Interviewer: The target is a DUF2249 domain-containing protein from Halobacteria: MHTRLATRQTSMYSIEGVFDRTDAPADRPRDHLDVRSMGPPNPLAKTLERLPELDDDVVLVQRNDRVPQFLLPKLDERGYAYESVEREDDVVTLIWRDA

The starting nanobody, numbered sequentially, is: EVQLVESGGGLVQPGGSLRLSCAASGFTFSARSMSWVRQAPGKGLEWIGRIFSRGSTDYNPSLKSLVTISRDNSKNTLYLQMNSLRAEDTATYYCATGVIHIGGKYYFLYWGQGTTVTVSS

In silico complex, binder last:
């Protein structure tokens, strides 16, 4: 993953707090997928299988134990928007389509 | 392939103004927030600000009065307007996207090559 540090102070995150700090549309329906108990490749595969099953206005709330670094470029390829937020005990990745 | 290409850098006199552009491709630009980041020679990265897909902006408080970020979704282009430039604004300016929030800091998956701004008499 080719990332570089740029600093901005942020506050503690509930799920609503995650939405408030991201570009994800907070007023859309949500679907939840927790992949923390899954071994590779299931987190990637289950996420990519779930997304086309959702209506275009649904935001997928994925919970992982790490930044899903291999998922994010695949989301770009498939035209999804996304934003990942590390919390104390997980990483939340919000995934949606431009409606 | 995600690509970001900055332009508009150059030499500018103190007190001058400059507008930088970032041409984006390979992703749905209208759906993504975009950021500007700069790095002065020998210094660390400094986040300038972020523009959300819906057009709202969030700025580094120390730079808020000096910069304006805008976007044109029909042209897939991000802009940074800088005014009242000083020698300390000499830096390489980057556009960035694919934000990840870790430990209260922003990380970006995709960066442009940067455009250099030199503020000098």
């Amino acid at each position: 993953m080719h990332t570089r540090l740029a600093t901005r102070q942020t506050s503690m995150y509930s799920i609503e707090g995650v939405f408030d700090r991201t570009d994800a549309p907070a007023d859309r329906p949500r679907d939840h997928l927790d992949v923390r108990s899954m071994g590779p490749p299931n987190p990637l595969a289950k996420t990519l299988e779930r997304l086309p099953e959702l209506d275009d206005d649904v935001v997928l709330v994925q919970r992982n134990d790490r930044v899903p670094q291999f998922l994010l470029p695949k989301l770009d390829e498939r035209g999804y928007a996304y934003e990942s937020v590390e919390r104390e005990d997980d990483v939340v990745t919000l995934i949606w389509r431009d409606a | 392939e995600v690509q970001l290409v900055e332009s508009g850098g150059g030499l500018v006199q103190p007190g001058g103004s400059l507008r930088l552009s970032c041409a984006a491709s390979g992703f749905t630009f209208s759906a993504r927030s975009m950021s500007w980041v700069r790095q002065a020679p020998g210094k660390g990265l400094e986040w300038i600000g972020r523009i959300f897909s819906r057009g709202s902006t969030d700025y580094n408080p120390s730079l808020k009065s000096l910069v304006t970020i805008s976007r044109d979704n029909s042209k897939n282009t991000l802009y940074l307007q800088m005014n009242s430039l000083r020698a300390e604004d000499t830096a390489t300016y980057y556009c960035a996207t694919g934000v990840i929030h870790i430990g209260g800091k922003y990380y970006f998956l995709y960066w442009g090559q940067g455009t250099t701004v030199t503020v000098s008499s």

Designer: All structures and binding outcomes here are predictions, untested by experiment.

Interviewer: What does swapping the binder's Lys105 to Ser do in CDR3?

Designer: Predicted affinity is about the same, so the starting design stays the incumbent. Lysine rests against target Leu5, while serine only grazes that stretch, suggesting the contact matters little.

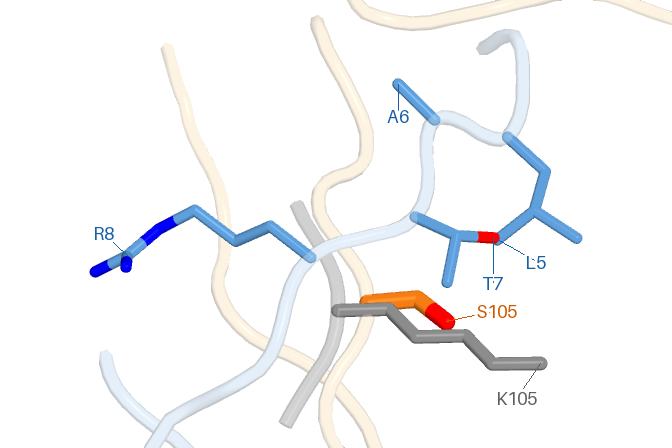
Lys105 to Ser near target Leu5, Ala6 and Thr7, with the old side chain gray, the new orange and target residues blue. Each close-up shows one of several predicted models, with close polar atoms joined by dashes; a bond that most other predictions lack is treated as absent in the text.

Interviewer: And Ser33 to Ile, in CDR1?

Designer: That design is a far poorer predicted binder. Serine nestles against target Asp23 and hydrogen-bonds to it through the backbone. Isoleucine yields no reliable pose, perhaps because a branched side chain doesn't fit.

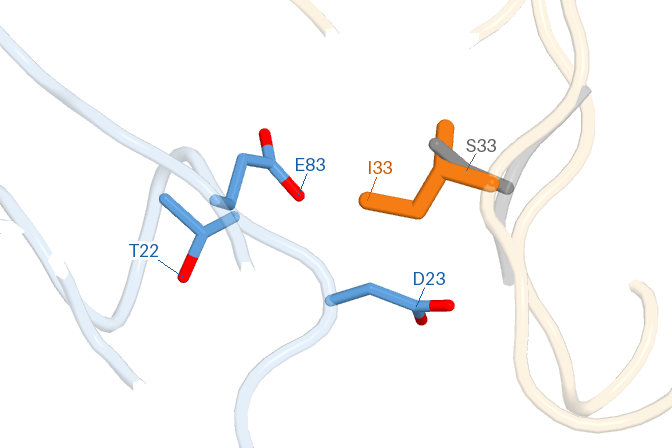
Ser33 to Ile, overlaid on the earlier pose, near target Asp23 and Glu83.

Interviewer: What about Ile102 to Trp in CDR3?

Designer: The modelled interaction gets weaker. Both side chains lie against target Glu86, so the contacts don't explain the drop.

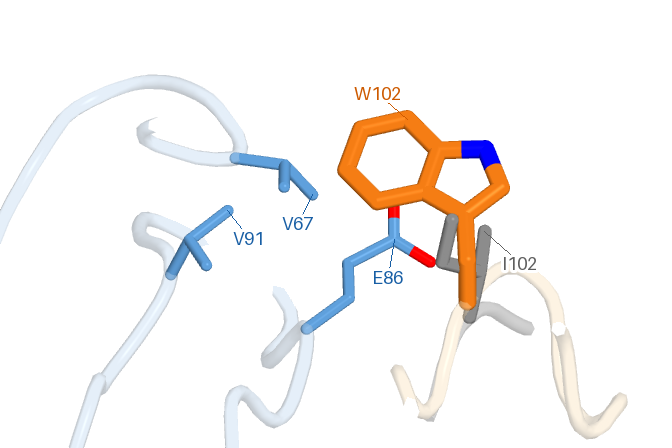
Ile102 to Trp beside target Val67, Glu86 and Val91.

Interviewer: Further along that loop, Leu109 to Tyr?

Designer: Predicted affinity is lower. Leucine sits against target Leu72 and Tyr82; tyrosine instead meets Pro73 and hydrogen-bonds to the Gln69 backbone. Those contacts apparently don't repay the lost hydrophobic packing.

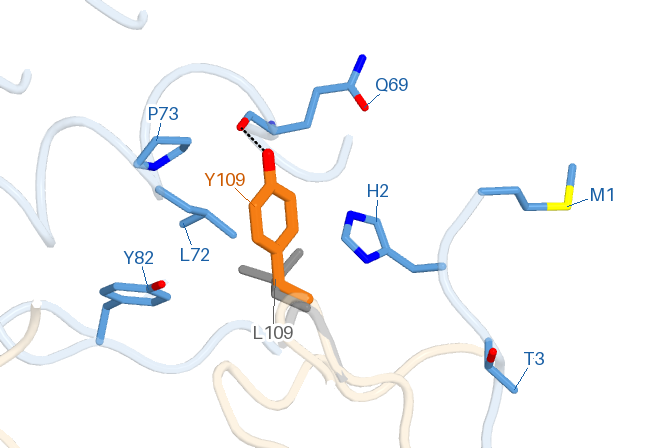
Leu109 to Tyr among target Gln69, Leu72, Pro73 and Tyr82.

Interviewer: How does Arg54 to Tyr fare in CDR2?

Designer: It is expected to be a weaker binder. Arginine forms a salt bridge with target Asp23, which tyrosine merely brushes. Losing the charge pair is the likely cost.

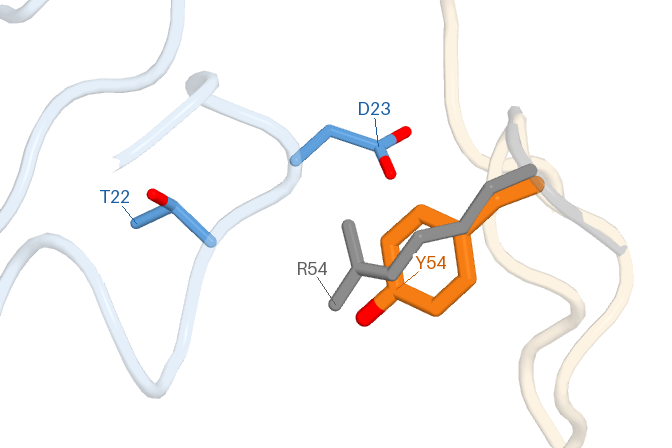
Arg54 to Tyr beside target Thr22 and Asp23.

Interviewer: And Arg50 to Lys, also in CDR2?

Designer: Predicted affinity is much lower. Arginine both pairs with target Glu83 and hydrogen-bonds to the Arg21 backbone, while the lysine design can't be placed with confidence. Lysine keeps the charge but may lack the reach and branched hydrogen-bonding head.

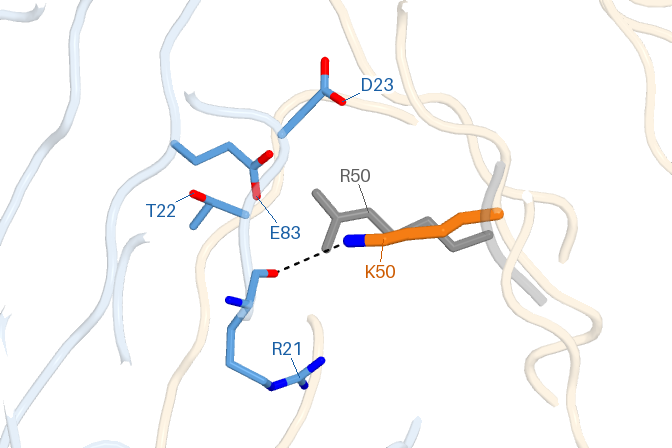
Arg50 to Lys near target Arg21 and Glu83.

Interviewer: What happens with Tyr106 to Met in CDR3?

Designer: The modelled interaction gets much stronger, and this becomes the incumbent. Tyrosine only skims target Arg4 and Leu5, and methionine has no lasting contact. But the binder shifts: its Val99 gains a backbone-to-backbone hydrogen bond with target Ser84, while its His101 leaves target Arg21. The benefit may be indirect, through better pairing of CDR3 with the target's strand.

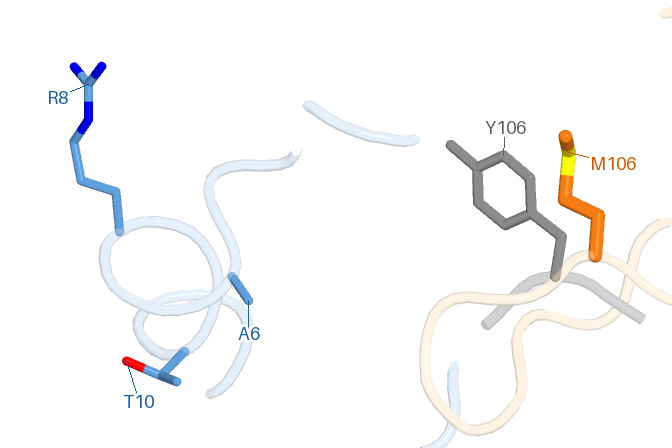
Tyr106 to Met with target Ala6, Arg8 and Thr10.

Interviewer: In CDR1, Arg32 to Tyr?

Designer: This is a far poorer predicted binder than the new incumbent. Arginine makes a salt bridge to Asp76 on a target helix and leans on target Tyr82. Tyrosine leaves the pose uncertain, plausibly because it can't supply that charge.

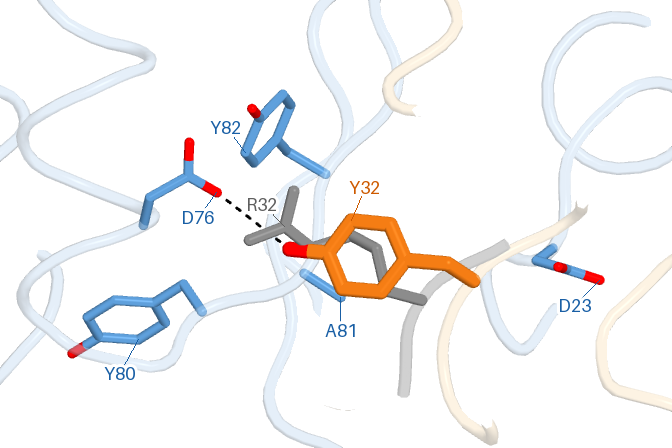
Arg32 to Tyr near target Asp76 and Tyr82.

Interviewer: What about His101 to Arg in CDR3?

Designer: Predicted affinity falls sharply. Histidine hydrogen-bonds to target Glu83 and lies against Val85, while its backbone pairs with Ser84 and Glu86. No dependable pose emerges with arginine, which may be too long despite the nearby acids.

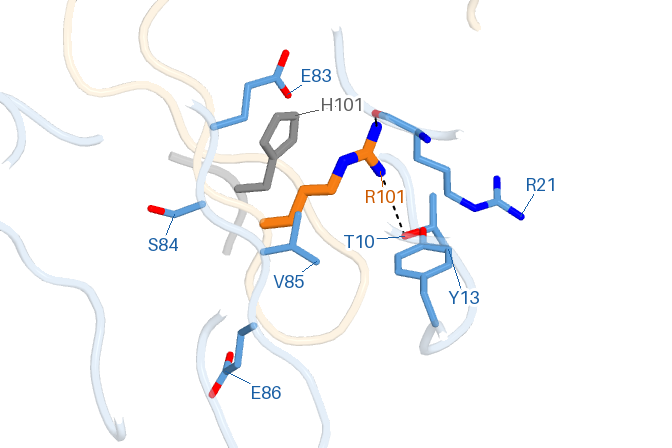
His101 to Arg along target Glu83 through Glu86.

Interviewer: And Ala31 to Lys in CDR1?

Designer: A much weaker binder is expected. Alanine lightly touches target Asp23, Ala81, Trp96 and Asp98. With lysine the docking is unresolved; there may be room only for something small.

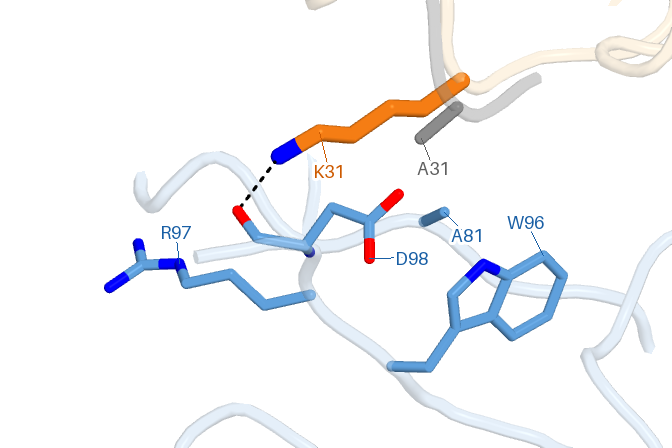
Ala31 to Lys near target Ala81, Trp96 and Asp98.

Interviewer: Back in CDR2, Arg50 to His?

Designer: The modelled interaction gets far weaker. The incumbent's arginine pairs with target Glu83, whereas the shorter, mostly neutral histidine gives no trustworthy pose. Together with lysine, this suggests both charge and shape matter.

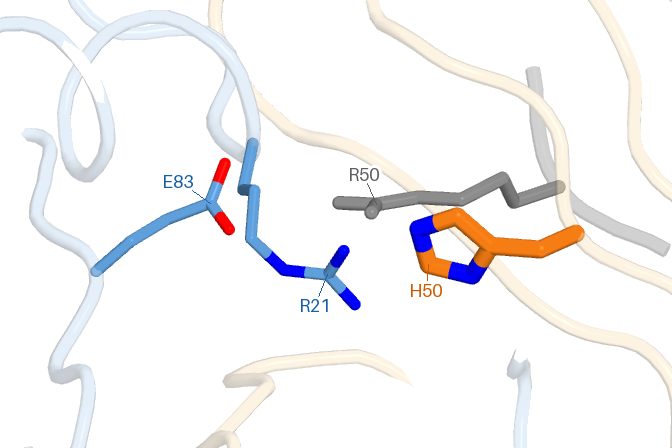
Arg50 to His beside target Arg21 and Glu83.

Interviewer: How about Ile100 to Trp in CDR3?

Designer: Predicted affinity is far lower. Isoleucine fits against target Val67, Leu72 and Ser84, a largely hydrophobic patch. Tryptophan finds no convincing arrangement, possibly because its large ring is a poor match in shape.

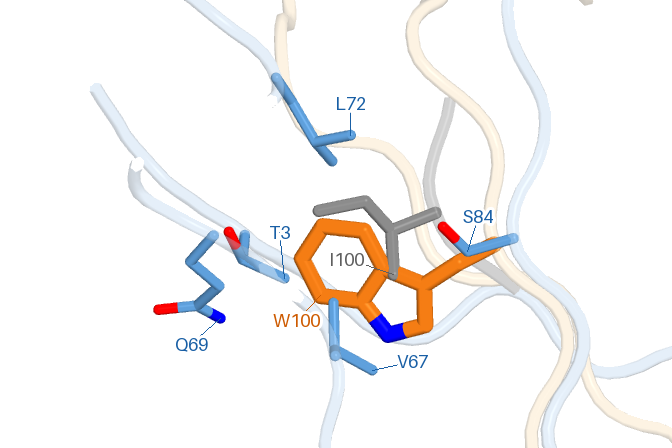
Ile100 to Trp among target Val67, Leu72 and Ser84.

Interviewer: At the end of CDR3, Tyr110 to Arg?

Designer: It is a better predicted binder and becomes the incumbent, keeping Met106. Tyrosine's hydrogen bond and packing with target Asp76 give way to a salt bridge, which probably suits that acid better. Binder Ala31 and Arg32 also gain hydrogen bonds, to target Trp96 and the Tyr80 backbone respectively.

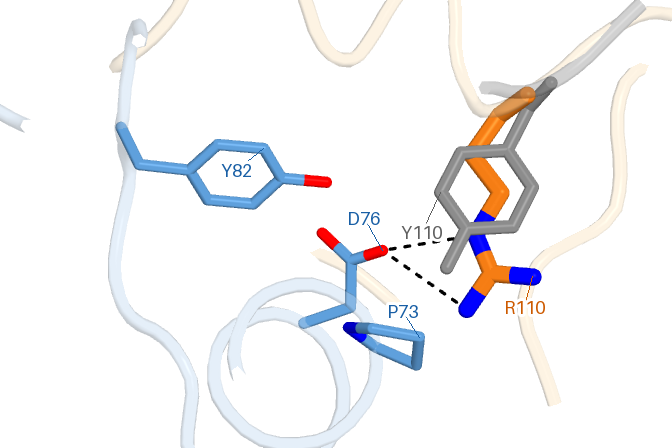
Tyr110 to Arg near target Pro73, Asp76 and Tyr82.

Interviewer: What does Ile100 to Leu do in CDR3?

Designer: The modelled interaction becomes much weaker. Leucine keeps target Val67 but loses Leu72 and Ser84, and binder Leu109 trades target Pro73 for Tyr82. As with tryptophan, hydrophobicity alone seems insufficient without isoleucine's shape.

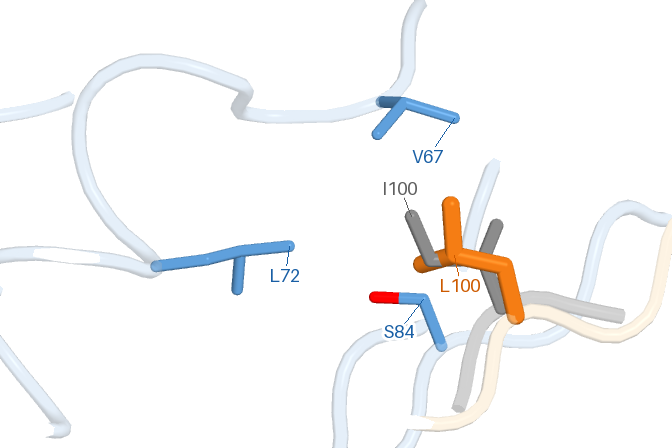
Ile100 to Leu beside target Val67, Leu72 and Ser84.

Interviewer: And Phe52 to Tyr in CDR2?

Designer: Predicted affinity is essentially unchanged, and the incumbent keeps phenylalanine. Either ring rests on target Asp23, so the hydroxyl appears to add little.

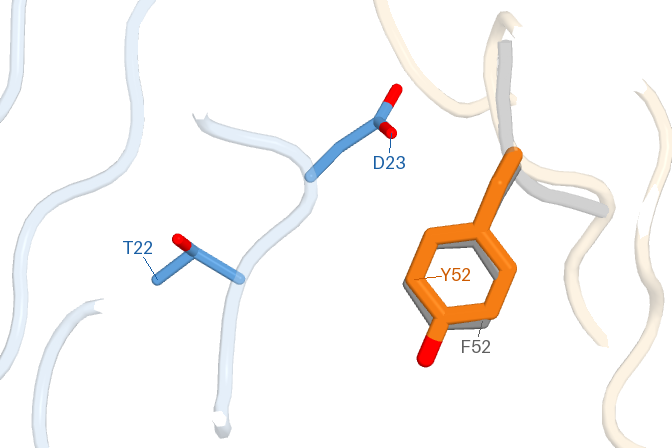
Phe52 to Tyr near target Thr22 and Asp23.

Interviewer: In CDR3, His101 to Leu?

Designer: That is expected to be a far weaker binder. Leucine can't make histidine's side-chain hydrogen bond to target Glu83, and the binder's placement becomes uncertain. Given the arginine result, the site seems to prefer a compact polar ring.

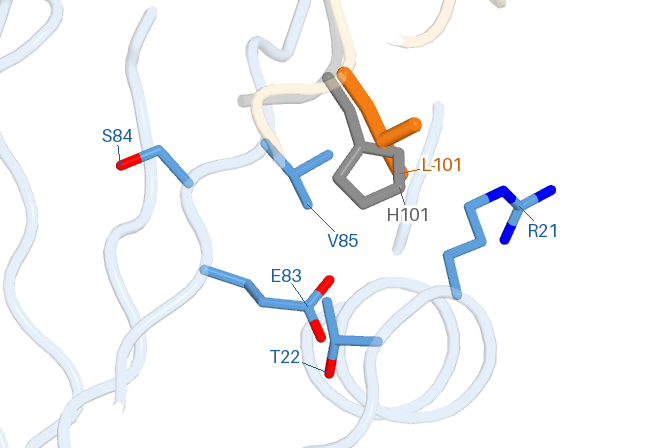
His101 to Leu beside target Glu83, Ser84 and Val85.

Interviewer: What about Ser53 to Glu in CDR2?

Designer: Predicted affinity drops steeply. Serine hydrogen-bonds to target Asp23 through both backbone and side chain; glutamate puts a negative charge beside it, probably repelling it. The binder moves, losing its Ala31 and Arg32 bonds to target Trp96 and Tyr80.

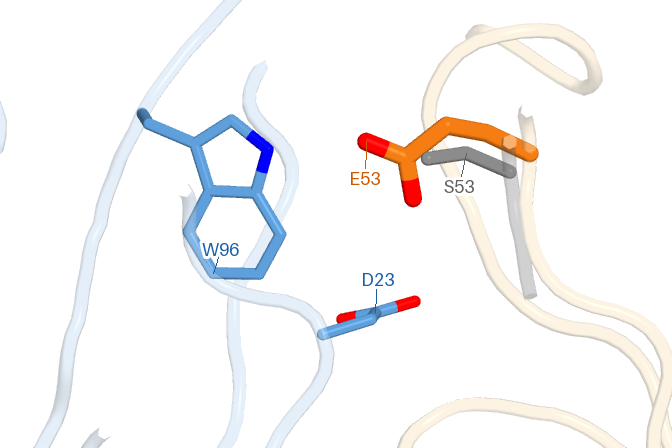
Ser53 to Glu near target Asp23 and Trp96.

Interviewer: And Ser33 to Thr in CDR1?

Designer: It is a much poorer predicted binder. Threonine keeps serine's hydrogen bonds to target Asp23 and Glu83, but binder Arg50 loses its salt bridge, and those same Ala31 and Arg32 bonds disappear. As with isoleucine, branching may crowd this spot.

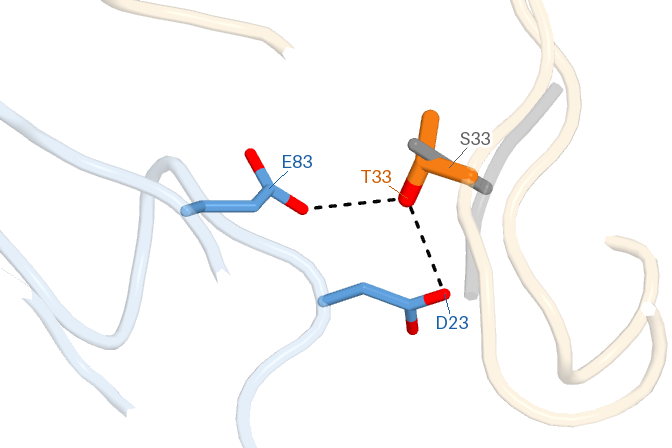
Ser33 to Thr with target Asp23 and Glu83.

Interviewer: How does Arg110 to Asn fare in CDR3?

Designer: The modelled interaction weakens. The salt bridge to target Asp76 gives way to glancing contact with it and Tyr82, presumably because asparagine is short and uncharged.

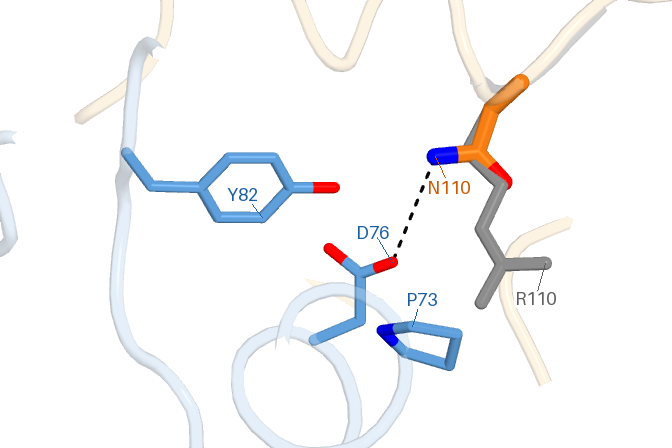
Arg110 to Asn near target Asp76 and Tyr82.

Interviewer: Which design comes out best?

Designer: The one carrying Tyr106 to Met and Tyr110 to Arg, a far better predicted binder than the start: EVQLVESGGGLVQPGGSLRLSCAASGFTFSARSMSWVRQAPGKGLEWIGRIFSRGSTDYNPSLKSLVTISRDNSKNTLYLQMNSLRAEDTATYYCATGVIHIGGKMYFLRWGQGTTVTVSS

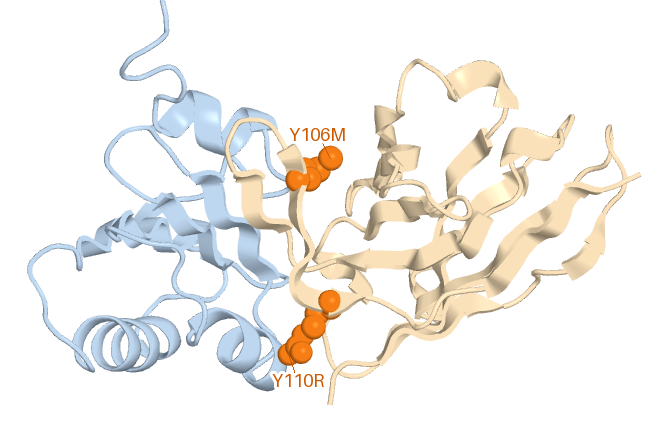
The final complex, with the target pale blue, the binder pale orange, and binder Met106 and Arg110 as orange spheres.

Interviewer: What does this target want from a binder?

Designer: The predictions favor arginines facing its acids: binder positions 32 and 110 at target Asp76, 50 at Glu83 and 54 at Asp23. They favor small residues at binder 31, 33 and 53, with the two serines hydrogen-bonding to target Asp23. In CDR3, they favor backbone pairing with target Ser84 and Glu86, histidine at 101, and Ile100 and Leu109 against the patch around target Leu72. Methionine outdoes tyrosine at binder 106, apparently indirectly, while 52 and 105 tolerate the swaps tried.

They disfavor a negative charge beside target Asp23, extra bulk at the small positions, and large aromatics at binder 100, 102 or 109. Even conservative swaps, to lysine at 50, leucine at 100 or threonine at 33, carry a large predicted cost.